The target was hydrogenase maturation factor HypA from Actinomycetota.

Target sequence: MHELGLLRSVAEAVDTAAARAGAAGVQAVGLRVGTLSGVTPEALVGAWPIAVAGTAVAGARLELEVVPATVWCPACGSDQPIDEFFALTCPVCGTPTGTLTHGREFEVTWADLDLPGTTDAVTTDGEAERAAGDEAERAGAGRDPGPQ

Starting minibinder sequence: QKTIVFPDISASLGLSTDYSSQLLALYDEERDVIILDINFFDKNDNRIAAELIEVPPGTTREEIRQIHIEKYKEFLASQ

Co-folded model of the target and the binder:
């Protein structure tokens, strides 16, 4: 799998979320990547500018959260850290284990949006005005979810 | 003016469904709270439910992500 294709899917997902929010751009994207995911942080950082070009995500910072790989060892009663040399045995006691608890993550966890200011916002940020107005309109079903 | 979007989480939770959810977190400076505006969509991108939650300033992105996951699970159970 080419990392560019993976990142284009990320960019598309974030672009969709930004459009739903009415954002003009994206400042940063948080991506959680397991150490056994099949892609490296270096490859992701290198391909990111190309993947986001021509989208609302262009120019956004990529923030990676690298998740170390772990396996559950029932004999030890705990998660045990592993690396790329893992041979399906507990690194502490040698008991066979294949129950990976972390290490294969590849998921967008957050995006930091660049929302345009409005003339209704008299403060230094329009989020207070947007929260009051847009909450009523978009959450117009009230504080309890109601009919849409 | 800072808004954080949390994209659809269905696939990462193994929740194969026709729904999606988006959370917007914004800081309300006058009230000194973070407002979480959680929206739920059907497969045609129609908003079909919403929830507003206030959390203290200083609530982390990971804590907000966990709240989003919990609310999405509650939403799915109600369908």
């Amino acid at each position: 799998m080419h990392e560019l294709g993976l990142l284009r899917s990320v960019a598309e997902a974030v672009d969709t979320a930004a459009a739903r929010a009415g954002a003009a751009g994206v400042q940063a994207v948080g991506l959680r990547v397991g150490t056994l995911s099949g892609v490296t942080p270096e490859a992701l950082v290198g391909a990111w500018p190309i993947a986001v070009a021509g989208t609302a995500v262009a120019g956004a910072r990529l923030e990676l959260e690298v998740v170390p790989a772990t396996v559950w060892c029932p004999a030890c009663g705990s998660d045990q850290p592993i690396d790329e040399f893992f041979a399906l045995t507990c690194p502490v006691c040698g008991t066979p284990t294949g129950t990976l608890t972390h290490g294969r993550e590849f998921e967008v966890t957050w995006a930091d949006l660049d929302l345009p200011g409005t003339t209704d916002a008299v403060t230094t940020d329009g989020e207070a005005e947007r929260a009051a107005g847009d909450e009523a309109e978009r959450a117009g079903a009230g504080r309890d979810p109601g009919p849409q | 003016q800072k808004t954080i979007v949390f994209p659809d989480i269905s696939a990462s939770l193994g929740l194969s469904t026709d729904y999606s959810s988006q959370l917007l977190a914004l800081y309300d400076e006058e009230r000194d709270v973070i407002i979480l505006d959680i929206n739920f969509f059907d497969k045609n991108d129609n908003r079909i439910a919403a929830e507003l939650i206030e959390v203290p300033p200083g609530t982390t992105r990971e804590e907000i992500r966990q709240i989003h996951i919990e609310k999405y699970k509650e939403f799915l159970a109600s369908q």

Binding was never measured, and every structure and outcome described here came from a predictive model.

The first step, Q22->M in the binder's second strand, left the ranking about the same. Q22 had rested against target A17 and R20 and hydrogen-bonded to the A17 backbone. Methionine gave up that bond but also reached target A21 in a shifted pose, so added nonpolar contact may have offset the loss. The starting sequence remained the working design.

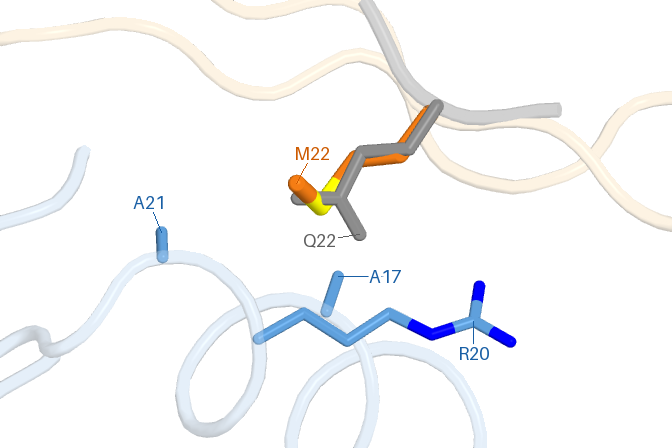
Q22->M, with the old side chain in gray, the new one in orange and target A17, R20 and A21 in blue. In every panel, a dashed line is a polar contact in that particular model; a bond that most other predictions lack is treated as absent in the text.

With the loop edit D45->R, the binder ranked far worse, and the edit was dropped. D45 had formed a salt bridge with target R20, whereas the variant could not be placed on the target with confidence. Reversing the charge probably turned an attraction into repulsion between two arginines.

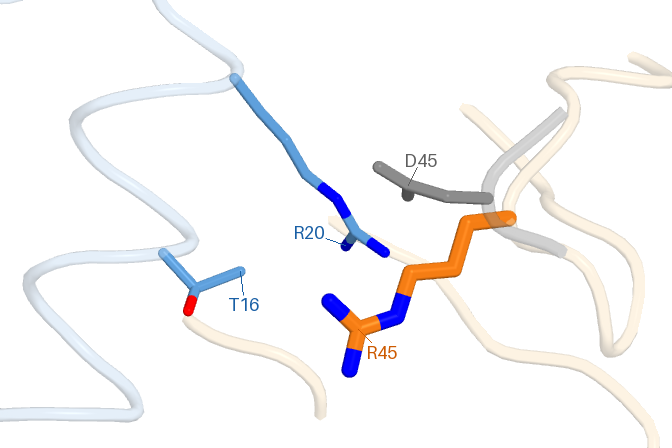
D45->R near target T16 and R20, with the variant overlaid on the earlier pose.

R65->P, in the binder's first helix, made binding less likely by the model and was also set aside. Although close to the positive charge of target R32, R65 had paired with target E107 and lain against T109. No reliable pose emerged for the variant. Proline cannot form that salt bridge and may also have distorted the helix.

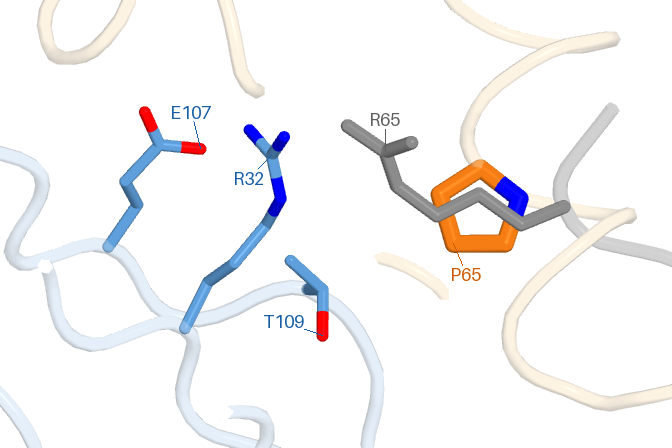
R65->P with target R32, E107 and T109.

The loop edit R47->E made no real difference to the ranking and was not kept. Neither side chain held a consistent contact with the target, which may be why this charge reversal was tolerated. The pose shifted, and binder Q1 gained a contact with target T118.

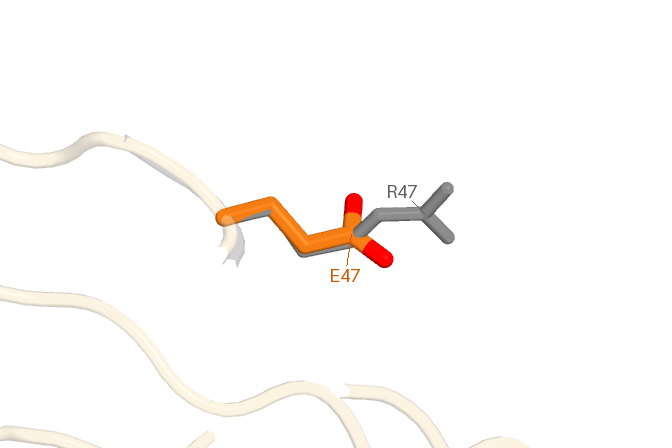
R47->E, with the old binder overlaid on the new pose.

Predicted binding was about level after Q22->E, so glutamine stayed. Glutamate still lay against target A17 and R20 and added a salt bridge to R20. However, the bond to the A17 backbone disappeared, and in the shifted pose binder S20 lost its hydrogen bond to R20. The gains and losses appeared to cancel.

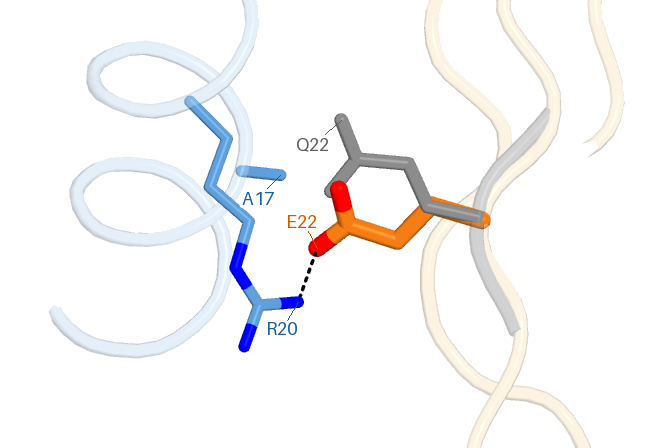
Q22->E beside target A17 and R20, with the old binder overlaid on the new pose.

E54->R, in the binder's fourth strand, ranked alongside the working design and was not adopted. The pose moved, but neither residue engaged the target steadily, suggesting that the charge here mattered little.

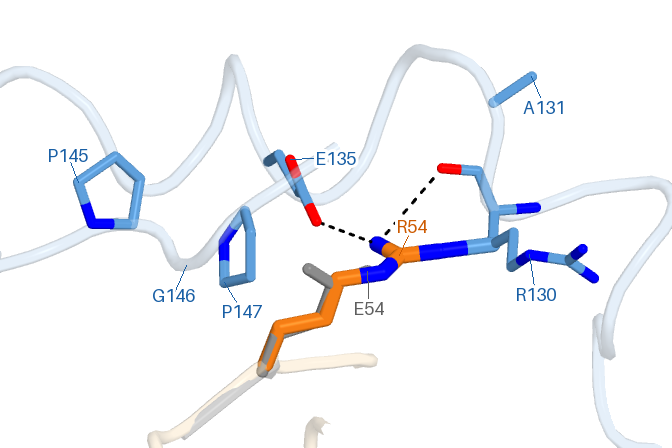
E54->R with nearby target residues, including R130, A131 and E135.

The next step, L26->E in the second strand, ranked far better and became the working design. L26 had made no stable target contact, while E26 lay against target E135 in a shifted pose. Two neighboring glutamates would ordinarily repel, so this contact did not explain the large gain.

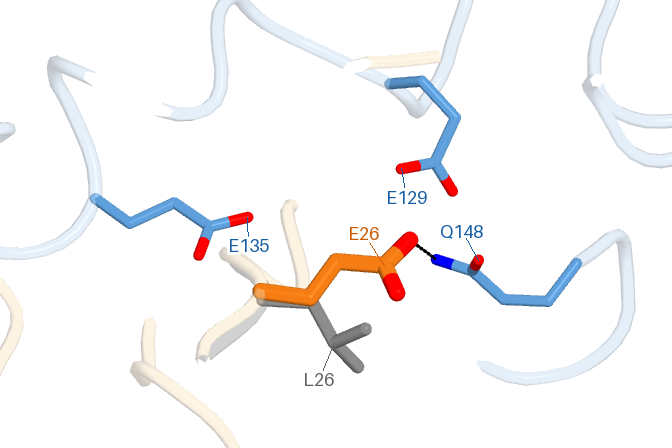
L26->E with target E129, E135 and Q148, the old binder overlaid on the new pose.

On this background, the loop edit G58->P left the ranking essentially unchanged and was not carried forward. The binder adopted a different pose, although neither glycine nor proline had a lasting contact with the target.

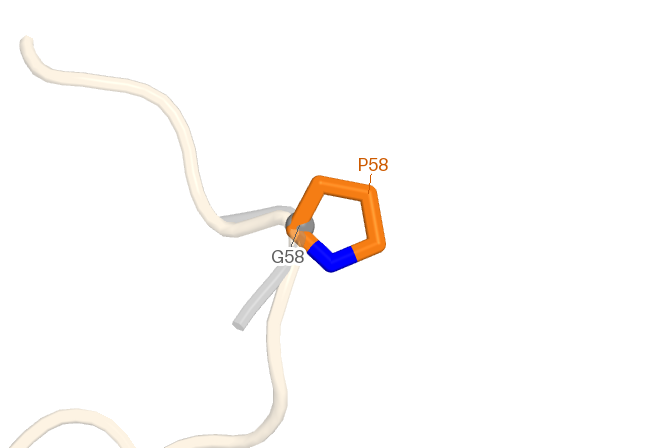
G58->P, with the old binder overlaid on the new pose.

A binder carrying D32->Y in its third strand was predicted to bind more weakly, and D32 was retained. The edit exchanged a small acidic side chain for a bulky aromatic one, and the pose shifted. Neither residue touched the target consistently, so the contacts left the decline unexplained.

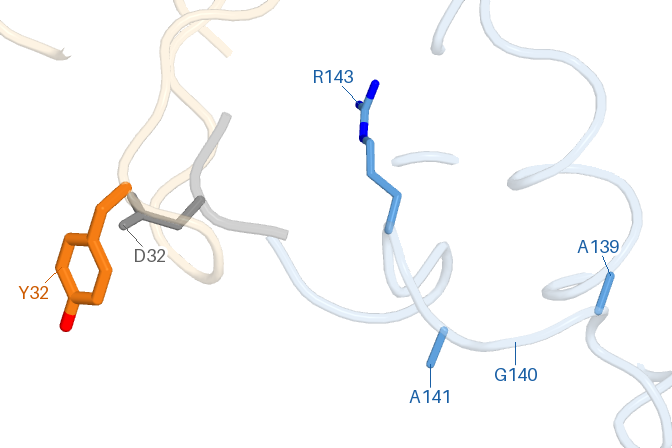
D32->Y with target A139, G140, A141 and R143.

F6->T and Y27->G, made together in the first and second strands, ranked worse and were discarded. F6 had rested on target W110, whereas threonine only grazed T109. Y27 had lain against target E135 and made a backbone hydrogen bond to it, and glycine kept neither contact. Binder V5 also lost contact with target A17 as the pose shifted. Losing either aromatic ring, or loosening a strand with glycine, could have been responsible, but the edits were not tested separately.

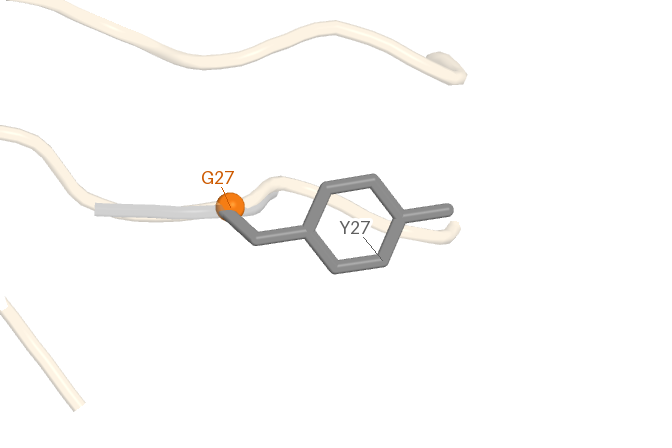
Y27->G, with the old binder overlaid on the new pose.

By the model, I4->G in the first strand made the binder less likely to bind, and it was rejected. I4 had only brushed target W110, A111, D112 and E135. Glycine kept faint contact with A111 and D112 in a different pose. Because the lost contacts were so light, the cost may have come from greater flexibility in the strand that paired with the target's backbone.

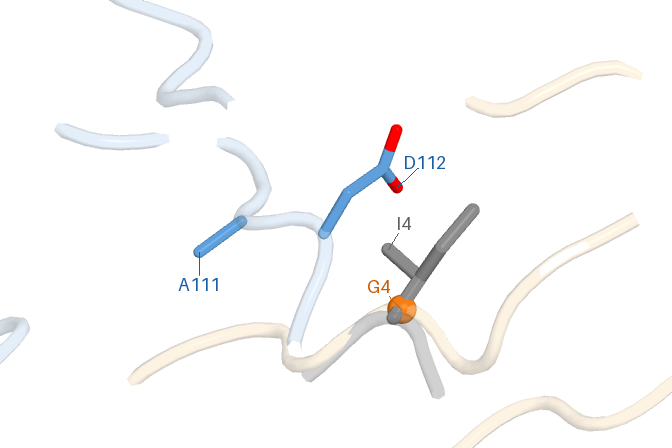
I4->G beside target A111 and D112, with the old binder overlaid on the new pose.

At the same position, I4->R gave a binder predicted to bind more tightly, which became the working design. Where isoleucine had made glancing contacts, arginine lay against target W110 and formed a salt bridge with D112. Its long side chain and positive tip plausibly suited this pairing of an aromatic ring and an acid. The pose shifted, and binder R61 lost the salt bridge it had made with D112 in the previous working design.

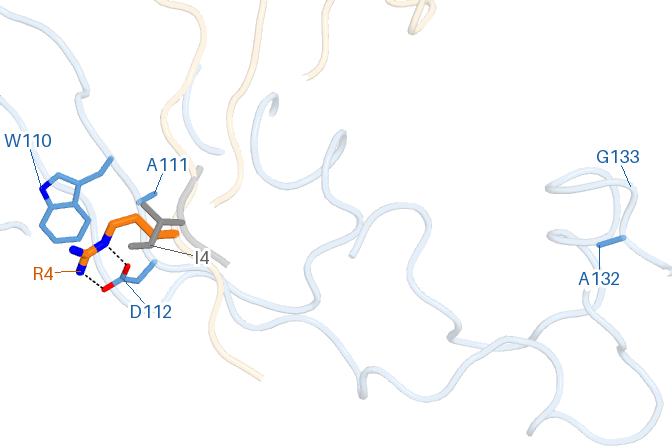
I4->R with target W110, A111, D112, A132 and G133.

The combination of T3->A in the first strand and R61->D in the first helix ranked better, and both edits were carried forward. Like threonine, A3 made a backbone-to-backbone hydrogen bond with target L113 and sat against L115. R61 had rested on target W110, which D61 only skimmed in the shifted pose. With binder R4 now paired to target D112, R61 may have become dispensable. The contacts nevertheless showed no clear source of the gain, and neither edit could be credited alone.

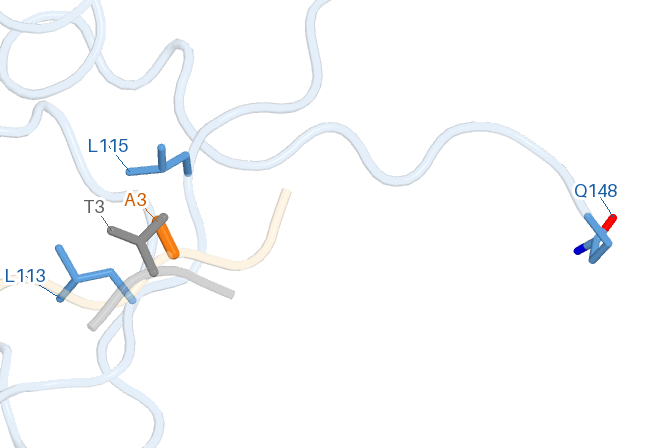
T3->A with target L113, L115 and Q148.

Predicted binding weakened with A3->W, so alanine stayed. The pose shifted, but tryptophan preserved both the backbone bond to target L113 and the contact with L115. No lost contact accounted for the result, though the large ring may have fitted less easily than alanine or threonine.

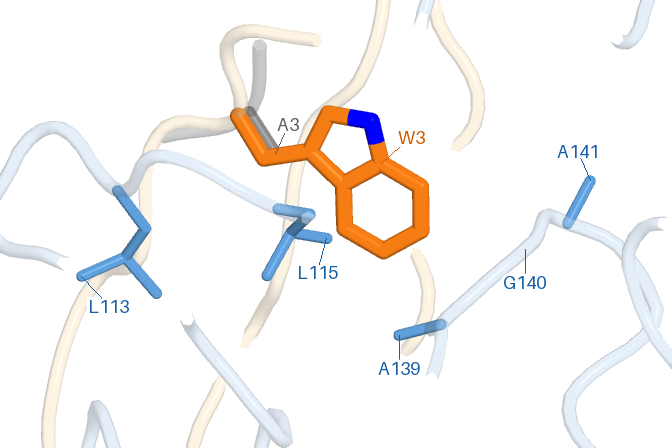
A3->W with target L113, L115, A139, G140 and A141, the old binder overlaid on the new pose.

The loop edit S12->H left the binder about as likely to bind, by the model, and was not kept. Serine had hydrogen-bonded to target E107, and histidine did the same in a shifted pose. Either polar side chain seemed able to fill this role.

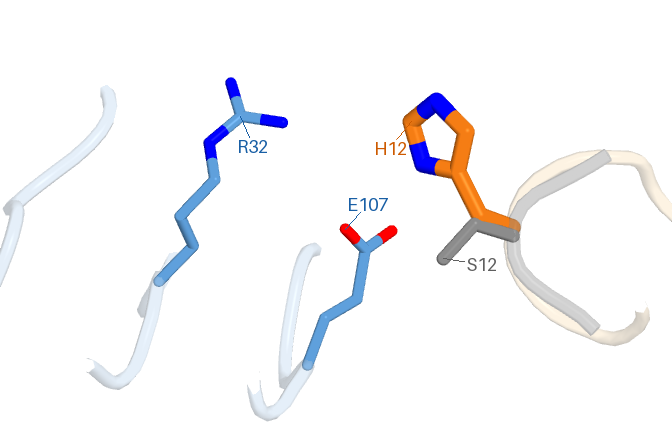
S12->H with target R32 and E107.

F41->Y, in the third strand, ranked about the same and left the working design as it was. Both rings lay against target R20, although the pose shifted. The shared aromatic face probably supplied the contact, with no evident benefit from the added hydroxyl.

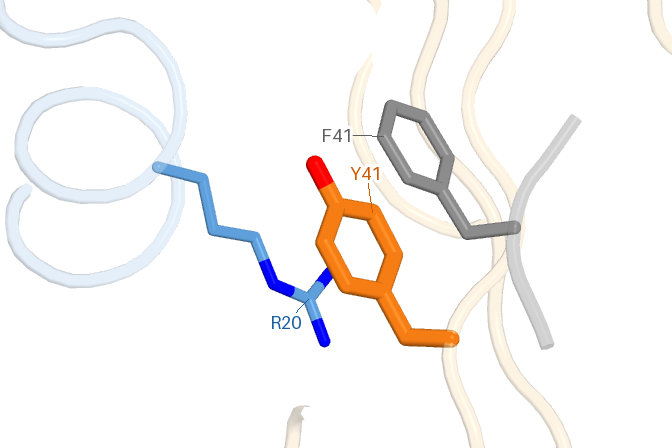
F41->Y with target R20.

The best design in the series carried T3->A, I4->R, L26->E and R61->D. It ranked far better than the start, and its interface was predicted with confidence.

Final sequence: QKARVFPDISASLGLSTDYSSQLLAEYDEERDVIILDINFFDKNDNRIAAELIEVPPGTTDEEIRQIHIEKYKEFLASQ

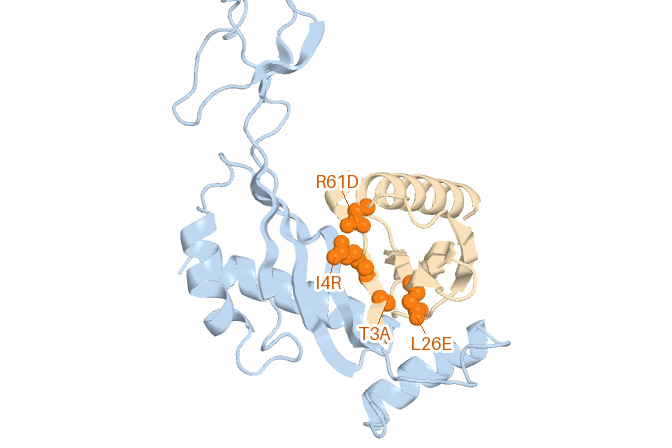
The final complex, with the target in pale blue, the binder in pale orange and side chains that differ from the start as orange spheres.

Overall, the predictions favored a binder whose first strand paired with a target strand, through backbone hydrogen bonds from binder Q1, A3 and V5 to target L115, L113 and A111, respectively. Along this strand they favored a small residue at position 3 and an arginine at position 4 that reached both target W110 and D112. Nonpolar side chains completed this stretch, with binder V5 against target A17, A111 and L113, F6 against target W110, and P7 against target V108.

On the target helix, the favored designs surrounded R20 with an acid at binder position 45, an aromatic ring at 41 and a hydrogen-bonding serine at 20, while binder L24 covered target A21. Binder position 22 accepted glutamine, methionine or glutamate. Target E107 was met by binder R65 and by serine or histidine at position 12. The model also strongly preferred glutamate to leucine at binder position 26, although E26 had no steady target contact in the final complex.

The predictions disfavored arginine at binder position 45, proline at 65, glycine at 4, tryptophan at 3, tyrosine at 32, and the joint removal of the aromatic rings at 6 and 27.